Target, a DUF493 domain-containing protein from Flavobacteriaceae (possibly one domain of it): MKTEQELQEFYERLKNELLETTVFPTKYLYKFIIPNEDSKLVQLEEVFKGTDAKITIKDSSKAKYKGVSVEITLQNPDEVIAYYKAAGKVEGILSL

Starting nanobody, numbered sequentially: QVQLVESGGGSVQAGGSLRLSCAASGTTLRRYDLGWFRQAPGKEREGVAALYPLNGYAYYADSVKGRFTVSLDNAKNTVYLQMNSLKPEDTALYYCAAESRDSAGVIFFDDAAYWGQGTQVTVSA

Here is the predicted structure of the unmutated complex.
């Protein structure tokens, strides 16, 4: 689990890289791992409700976890960070 | 074109250590999700470890947690698997794998786009 400081450093680094390398609006691809619990998947899907997100889900071979990919069109780097923060509220999630 | 070359395999007694290396050419590995997989004789290939450099997360199969460590050396464009406290059941052909950050696949759960040829690890009792 990353500390709050480590998360803030990641967000700042990512925002700077996006500002230097990416023209918005853009399709952005999130990748997550969550525990294989329906409530966790529902919580994660709710983060992207009302968007153009395309969500792809795969179970791990022993069905302990779900791998979740979310492709979404975003307007600016702040939106990219906002979705990482919202998804981060799901207990047990790894943002890859 | 991306090429992955594993090295560092060999024979070792139980309790020993080995470090596997996977050197990449044709791309910069920091923009890839990375995995180590293994296949023992008569068994299906299984995921061992994954490294996701964007956020620095590493993921491990339960059977190797606490014993194996995956890492990336950006300067050498090489991913490593440090294997400690080796057991006979770790005997397998070990493969390095890579998946672009731009694809929808989650390595460890999906197949990968690029695979090495494998390096043999043999652990004797």
């Amino acid at each position: 689990m990353k500390t709050e400081q480590e998360l803030q450093e990641f967000y700042e680094r990512l925002k700077n890289e996006l500002l230097e390398t990416t023209v918005f609006p853009t399709k952005y691809l999130y990748k997550f791992i969550i525990p294989n619990e329906d409530s966790k998947l529902v919580q994660l899907e709710e983060v992207f409700k009302g968007t153009d997100a395309k969500i792809t889900i795969k179970d791990s071979s022993k069905a302990k976890y779900k791998g979740v990919s979310v492709e979404i069109t975003l307007q600016n780097p702040d939106e990219v960070i906002a979705y990482y923060k919202a998804a981060g509220k799901v207990e047990g999630i790894l943002s890859l | 074109q991306v090429q992955l070359v594993e090295s560092g395999g060999g024979s070792v007694q139980a309790g020993g250590s080995l470090r596997l290396s996977c050197a990449a050419s044709g791309t910069t590995l920091r923009r890839y999700d990375l995995g180590w997989f293994r296949q023992a004789p008569g068994k299906e290939r299984e995921g061992v470890a994954a490294l996701y450099p964007l956020n620095g997360y590493a993921y491990y199969a339960d059977s190797v947690k606490g014993r194996f460590t995956v890492s990336l050396d950006n300067a050498k464009n090489t991913v490593y698997l440090q294997m400690n406290s080796l057991k006979p059941e770790d005997t397998a052909l070990y493969y390095c794998a890579a998946e672009s950050r731009d694809s929808a696949g989650v390595i460890f759960f999906d197949d990968a786009a690029y695979w090495g040829q494998g390096t043999q690890v043999t652990v004797s009792a």

The site spanned target strands carrying K31, I33, K58 and G67, helices bearing F10 and E17, and loop residues including K2 and L94 to L96. The binder's CDR3 lay along the strands, while CDR2 covered the target's F10 and C-terminal tail. All structures and binding effects here came from computation, not measurement. Each mutant was compared with its parent, the best design up to that point.

## Mutant 1

From what the model says, Y52L likely had no effect on binding. Leucine touched target L96 as the CDR2 tyrosine had, suggesting that this contact needed no ring. The parent stayed.

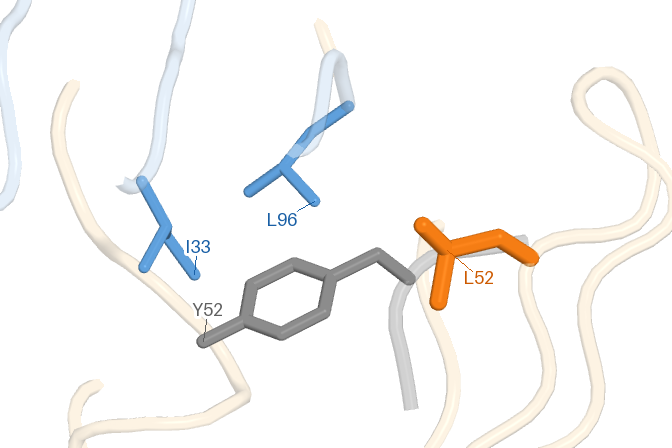
Y52L near target I33 and L96, with the old side chain gray, the new orange and target residues blue. In every panel, a dashed line is a polar contact in that particular model; only those that persist from model to model count as bonds in the text.

## Mutant 2

The predicted outcome of Y52K+D110F for target engagement was a large loss, with no reliable binding mode. One change put a charge where tyrosine had met hydrophobic target L96; the other removed CDR3's salt bridge to target K58. Either could have been responsible.

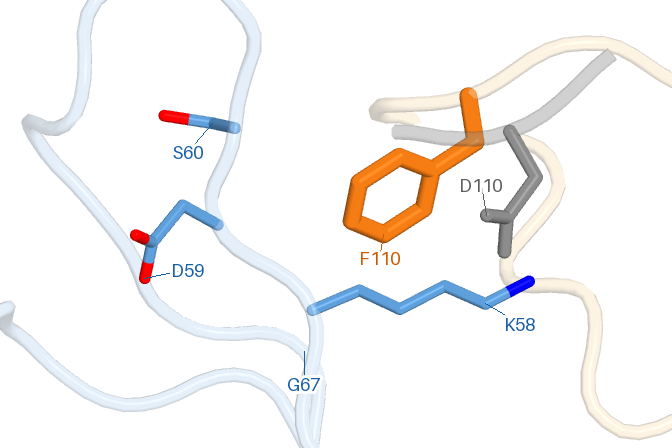
D110F with target K58, D59, S60 and G67.

## Mutant 3

Carrying R101Y, the binder formed a far weaker predicted interaction than the parent and could not be placed with confidence. The CDR3 arginine had hydrogen-bonded to the target's L96 backbone, despite sitting near the like charge of target K31. A rigid aromatic ring may have fitted poorly there.

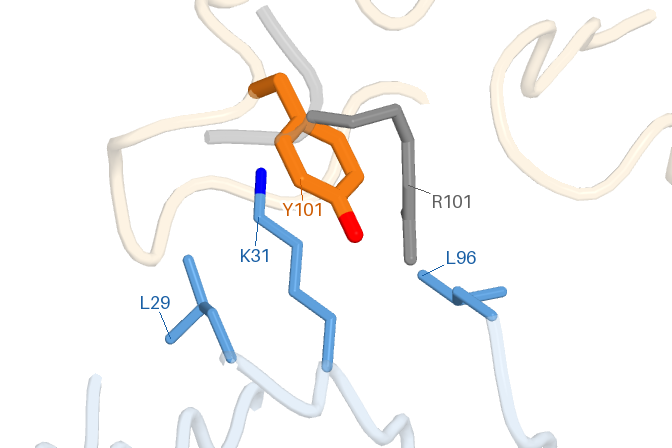
R101Y with target L29, K31 and L96.

## Mutant 4

According to the model, D33G likely left binding unchanged. CDR1 lost its salt bridge to target K31, but binder E99 formed one instead, perhaps compensating. The change was not kept.

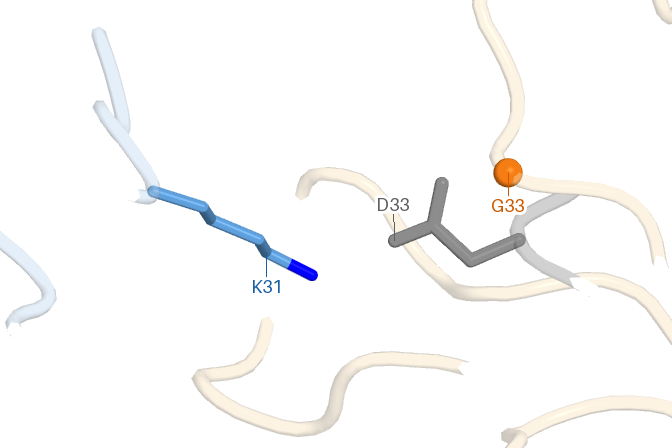
D33G beside target K31.

## Mutant 5

For D102I, the computed outcome was a loss. The CDR3 aspartate had only grazed target L29, whereas isoleucine settled against target T22. The binder shifted and its N55 left target K2 and F10, so the new contact apparently came at CDR2's expense.

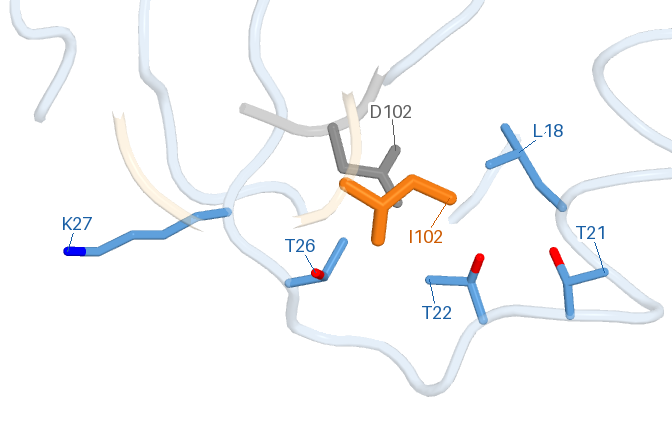
D102I near target L18, T21, T22, T26 and K27, with the old binder overlaid on the new pose.

## Mutant 6

With Y52H+L54V, the modelled interaction was weaker than the parent's. Histidine still met target L96, but the shorter valine traded target F10 and L96 for E17, a poor partner for a nonpolar group. Binder N55 also lost its hydrogen bonds to target K2 and S95.

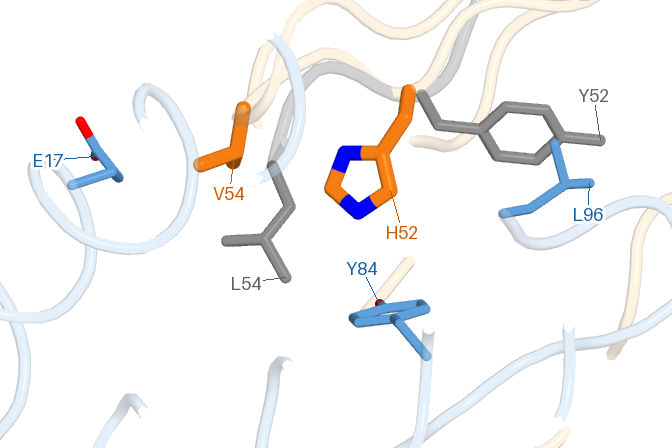
Y52H+L54V near target E17, Y84 and L96, with the old binder overlaid on the new pose.

## Mutant 7

The model indicated that R101I+G105I likely made no difference to binding. Both CDR3 isoleucines made backbone hydrogen bonds to target K31, which require no particular side chain. Arginine was thus dispensable in this pairing, but the parent stayed.

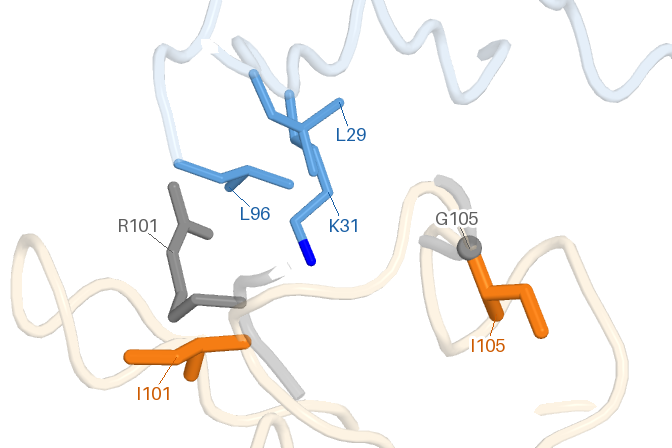
R101I+G105I with target L29, K31 and L96.

## Mutant 8

The predicted result of G56P+Y57V+S100Y was poorer engagement. Valine kept none of Y57's contacts with target K2 and L94 to L96, and Y100 merely brushed target K31, where serine had made a backbone hydrogen bond. Position 56 stayed out of contact. The lost tyrosine surface was one plausible cause.

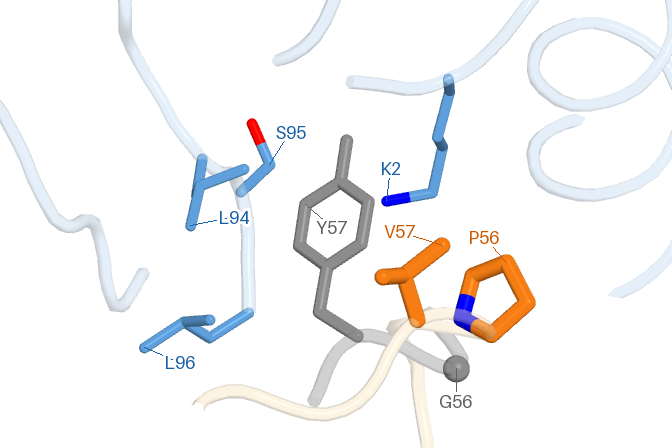
G56P+Y57V near target K2, L94, S95 and L96.

## Mutant 9

Carrying R101P+A104E, the binder was predicted to bind far more weakly, with no dependable placement. The old residues had hydrogen-bonded to target L96 and S69, respectively. Proline restricts the backbone and lacks an amide hydrogen, which may have disrupted CDR3, though glutamate could also have contributed.

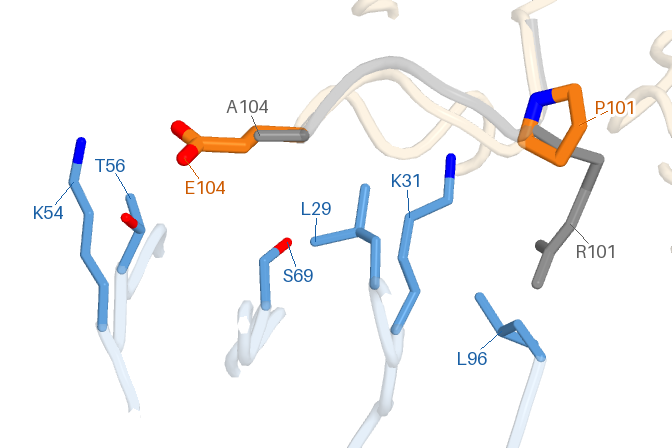
R101P+A104E with target L29, K31, K54, T56, S69 and L96.

## Mutant 10

By the model's account, R30Q+N55D likely diminished binding greatly, leaving the pose uncertain. Binder R30 had scarcely reached target E17, while N55 had contacted target K2 and F10 and hydrogen-bonded to the S95 backbone. Aspartate cannot donate a side-chain hydrogen bond, making it the likelier culprit.

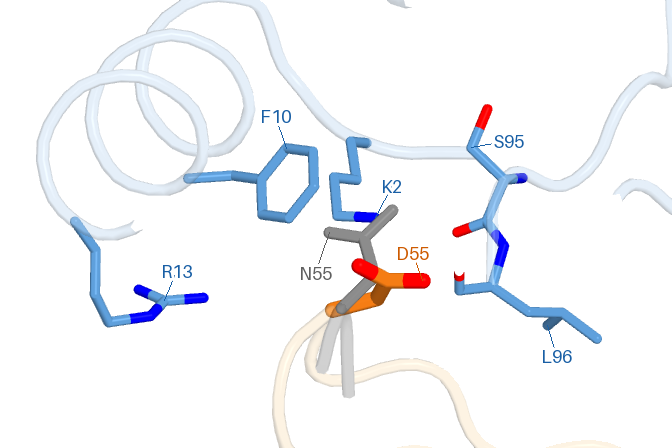
N55D with target K2, F10, R13, S95 and L96.

## Mutant 11

The computed outcome of L54F+S100A+D110G was a loss. Phenylalanine kept target F10 and exchanged L96 for L14, and alanine preserved the backbone bond to target K31. Glycine gave up the salt bridge to target K58, possibly outweighing anything the ring added.

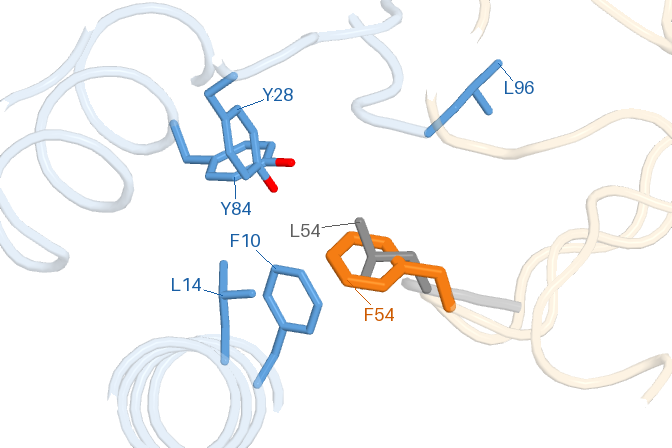
L54F among target F10, L14, Y28, Y84 and L96.

## Mutant 12

With G105K, the binder formed a stronger predicted interaction, and this mutant became the parent. Lysine kept glycine's backbone bond to target K31 and added no contact of its own. However, binder Y52 reached target I33, V106 met target K31, and R101 swapped its unfavorable charge contact with that lysine for a backbone bond. The benefit may have come from reseating the loop.

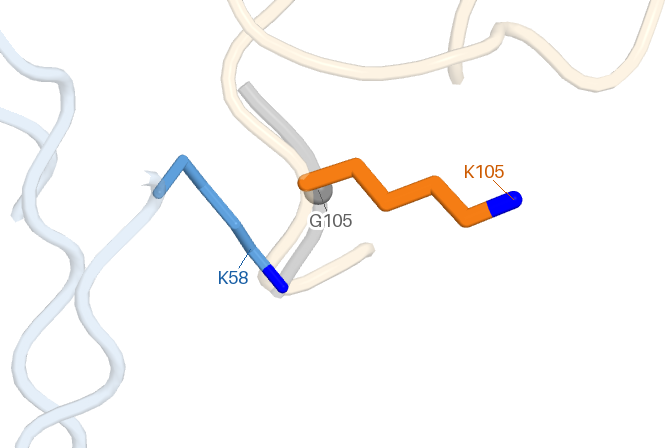
G105K near target K58.

## Mutant 13

From what the model says, Y52F+S103T likely diminished binding. Without the hydroxyl, residue 52 kept target L96 but lost I33, as binder Y59 also did. Threonine preserved serine's backbone bond to target K31, yet R101's disappeared. Even these conservative changes seemed to disturb the fit.

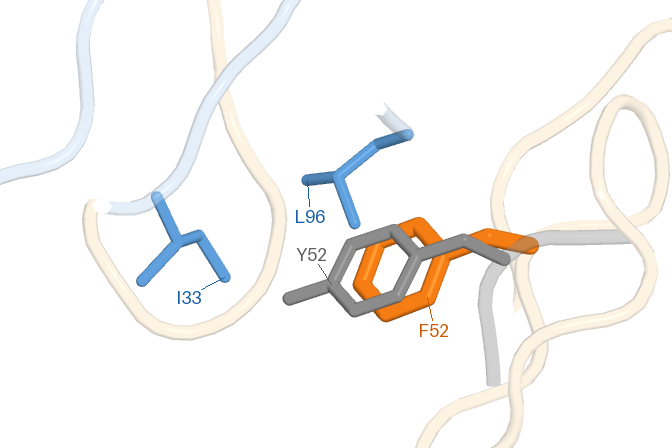
Y52F with target I33 and L96.

## Mutant 14

For Y57G+Y59W+V106A, predicted engagement declined. Glycine abandoned target L94 and L96, tryptophan lost target I33 and Y65, and alanine replaced valine's packing against target K31 and G67 with a backbone bond to K31. Reduced nonpolar contact probably mattered, though no change was isolated.

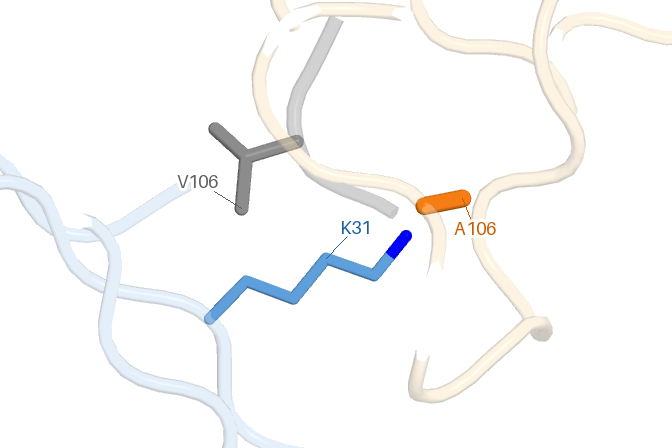
V106A beside target K31, with the old binder overlaid on the new pose.

## Mutant 15

Carrying A58T+K105D, the binder had a weaker modelled interaction than the parent. Binder position 58 remained off the interface, and aspartate kept the backbone bond to target K31. Binder Y52 and Y59 lost target I33, and R101 lost its bond to target K31. An acid might have seemed suited to this lysine-rich face, but it gained no salt bridge.

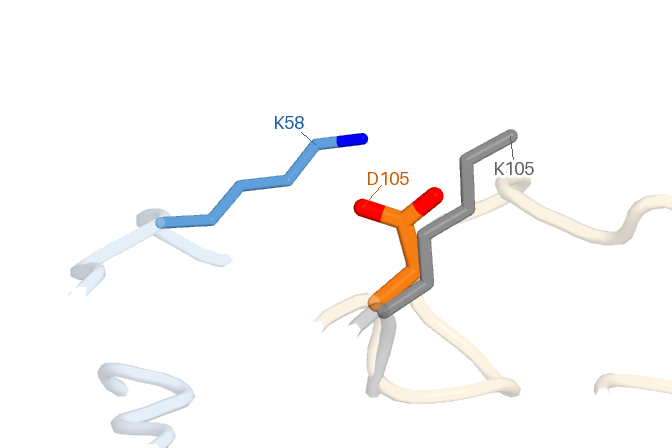
K105D near target K58.

## Mutant 16

In the model, D33F+R101K+S103T likely reduced binding sharply, and no trustworthy pose emerged. All three original residues had engaged target K31, D33 by a salt bridge and the others through their backbones. Since glycine had been tolerated at 33, crowding was a possible cause.

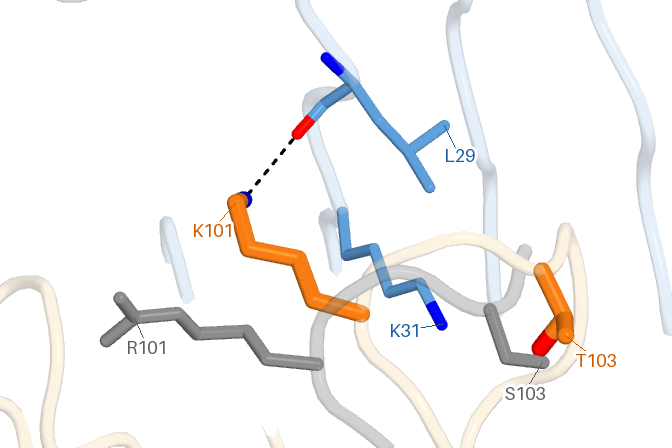
R101K+S103T with target L29 and K31.

## Mutant 17

The predicted outcome of N55T+V106I was an improvement, and both changes were carried forward. Threonine retained the hydrogen bonds to target K2 and S95 and newly nestled against S95 and L96. Isoleucine extended valine's contacts to target V68, and binder R30 gained a salt bridge to target E17. Closer packing in either loop could have explained the gain.

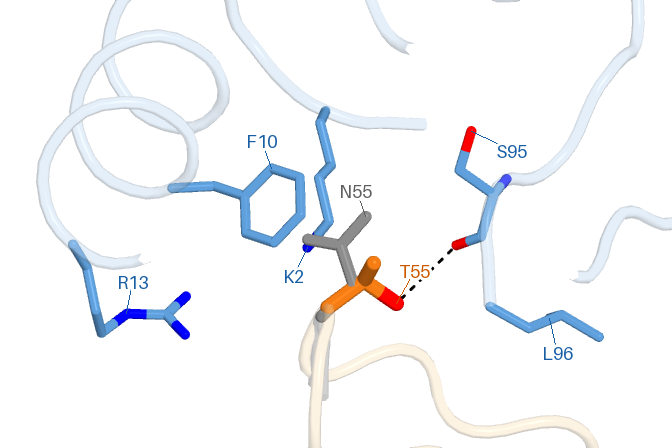
N55T with target K2, F10, R13, S95 and L96.

## Mutant 18

With R30S+P53T+T55S, the computed interaction was stronger than the parent's, and all three were kept. S30 gave up the salt bridge to target E17, but binder R31 took it over. S55 kept the bond to target K2 and the contact with L96, losing F10 and S95; position 53 remained out of contact. Binder Y52 regained target I33, and R101 its bond to target K31, suggesting that the loops had settled more favorably.

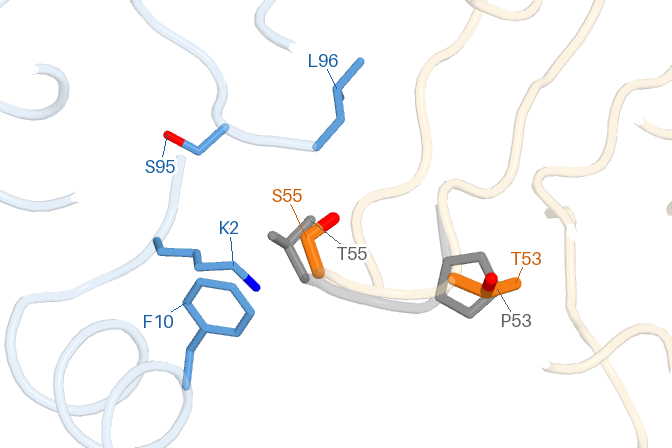
P53T+T55S near target K2, F10, S95 and L96.

## What the target wanted

The best design, R30S+P53T+N55S+G105K+V106I relative to the start, was predicted to bind far better than the original, with a confidently modelled interface.

Its sequence: QVQLVESGGGSVQAGGSLRLSCAASGTTLSRYDLGWFRQAPGKEREGVAALYTLSGYAYYADSVKGRFTVSLDNAKNTVYLQMNSLKPEDTALYYCAAESRDSAKIIFFDDAAYWGQGTQVTVSA

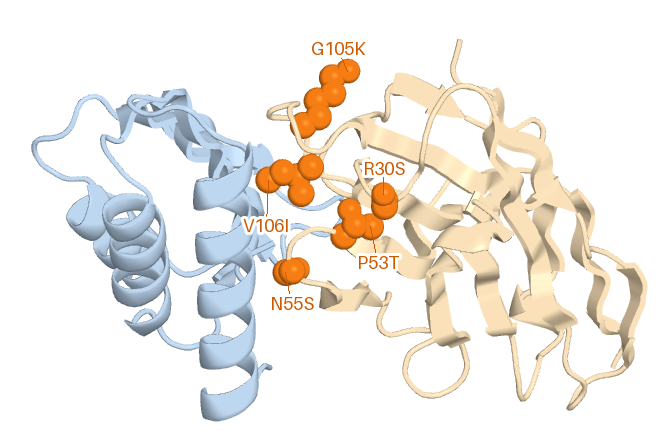
The final complex, with the target pale blue, the binder pale orange and changed side chains as orange spheres.

The predictions favored a CDR3 that held the target's strands through backbone hydrogen bonds, from binder positions 101, 103 and 105 to K31 and from 104 to S69. Lysine was preferred over glycine at 105. Beside it, aliphatic I106 and aromatic F109 covered the surface around target G67.

In CDR2, they favored hydrophobic cover, with Y52 on target I33 and L96, L54 on target F10 and Y57 on target L94, plus a small, neutral polar residue at 55. Salt bridges joined binder R31, D33, D62 and D110 to target E17, K31, K64 and K58, respectively, though D33 appeared replaceable.

The clearest changes to avoid were tyrosine at 101 and isoleucine at 102. Mutants that shrank Y57, removed D110 or put an acid at 55 or 105 also fared worse in prediction, but always alongside other changes.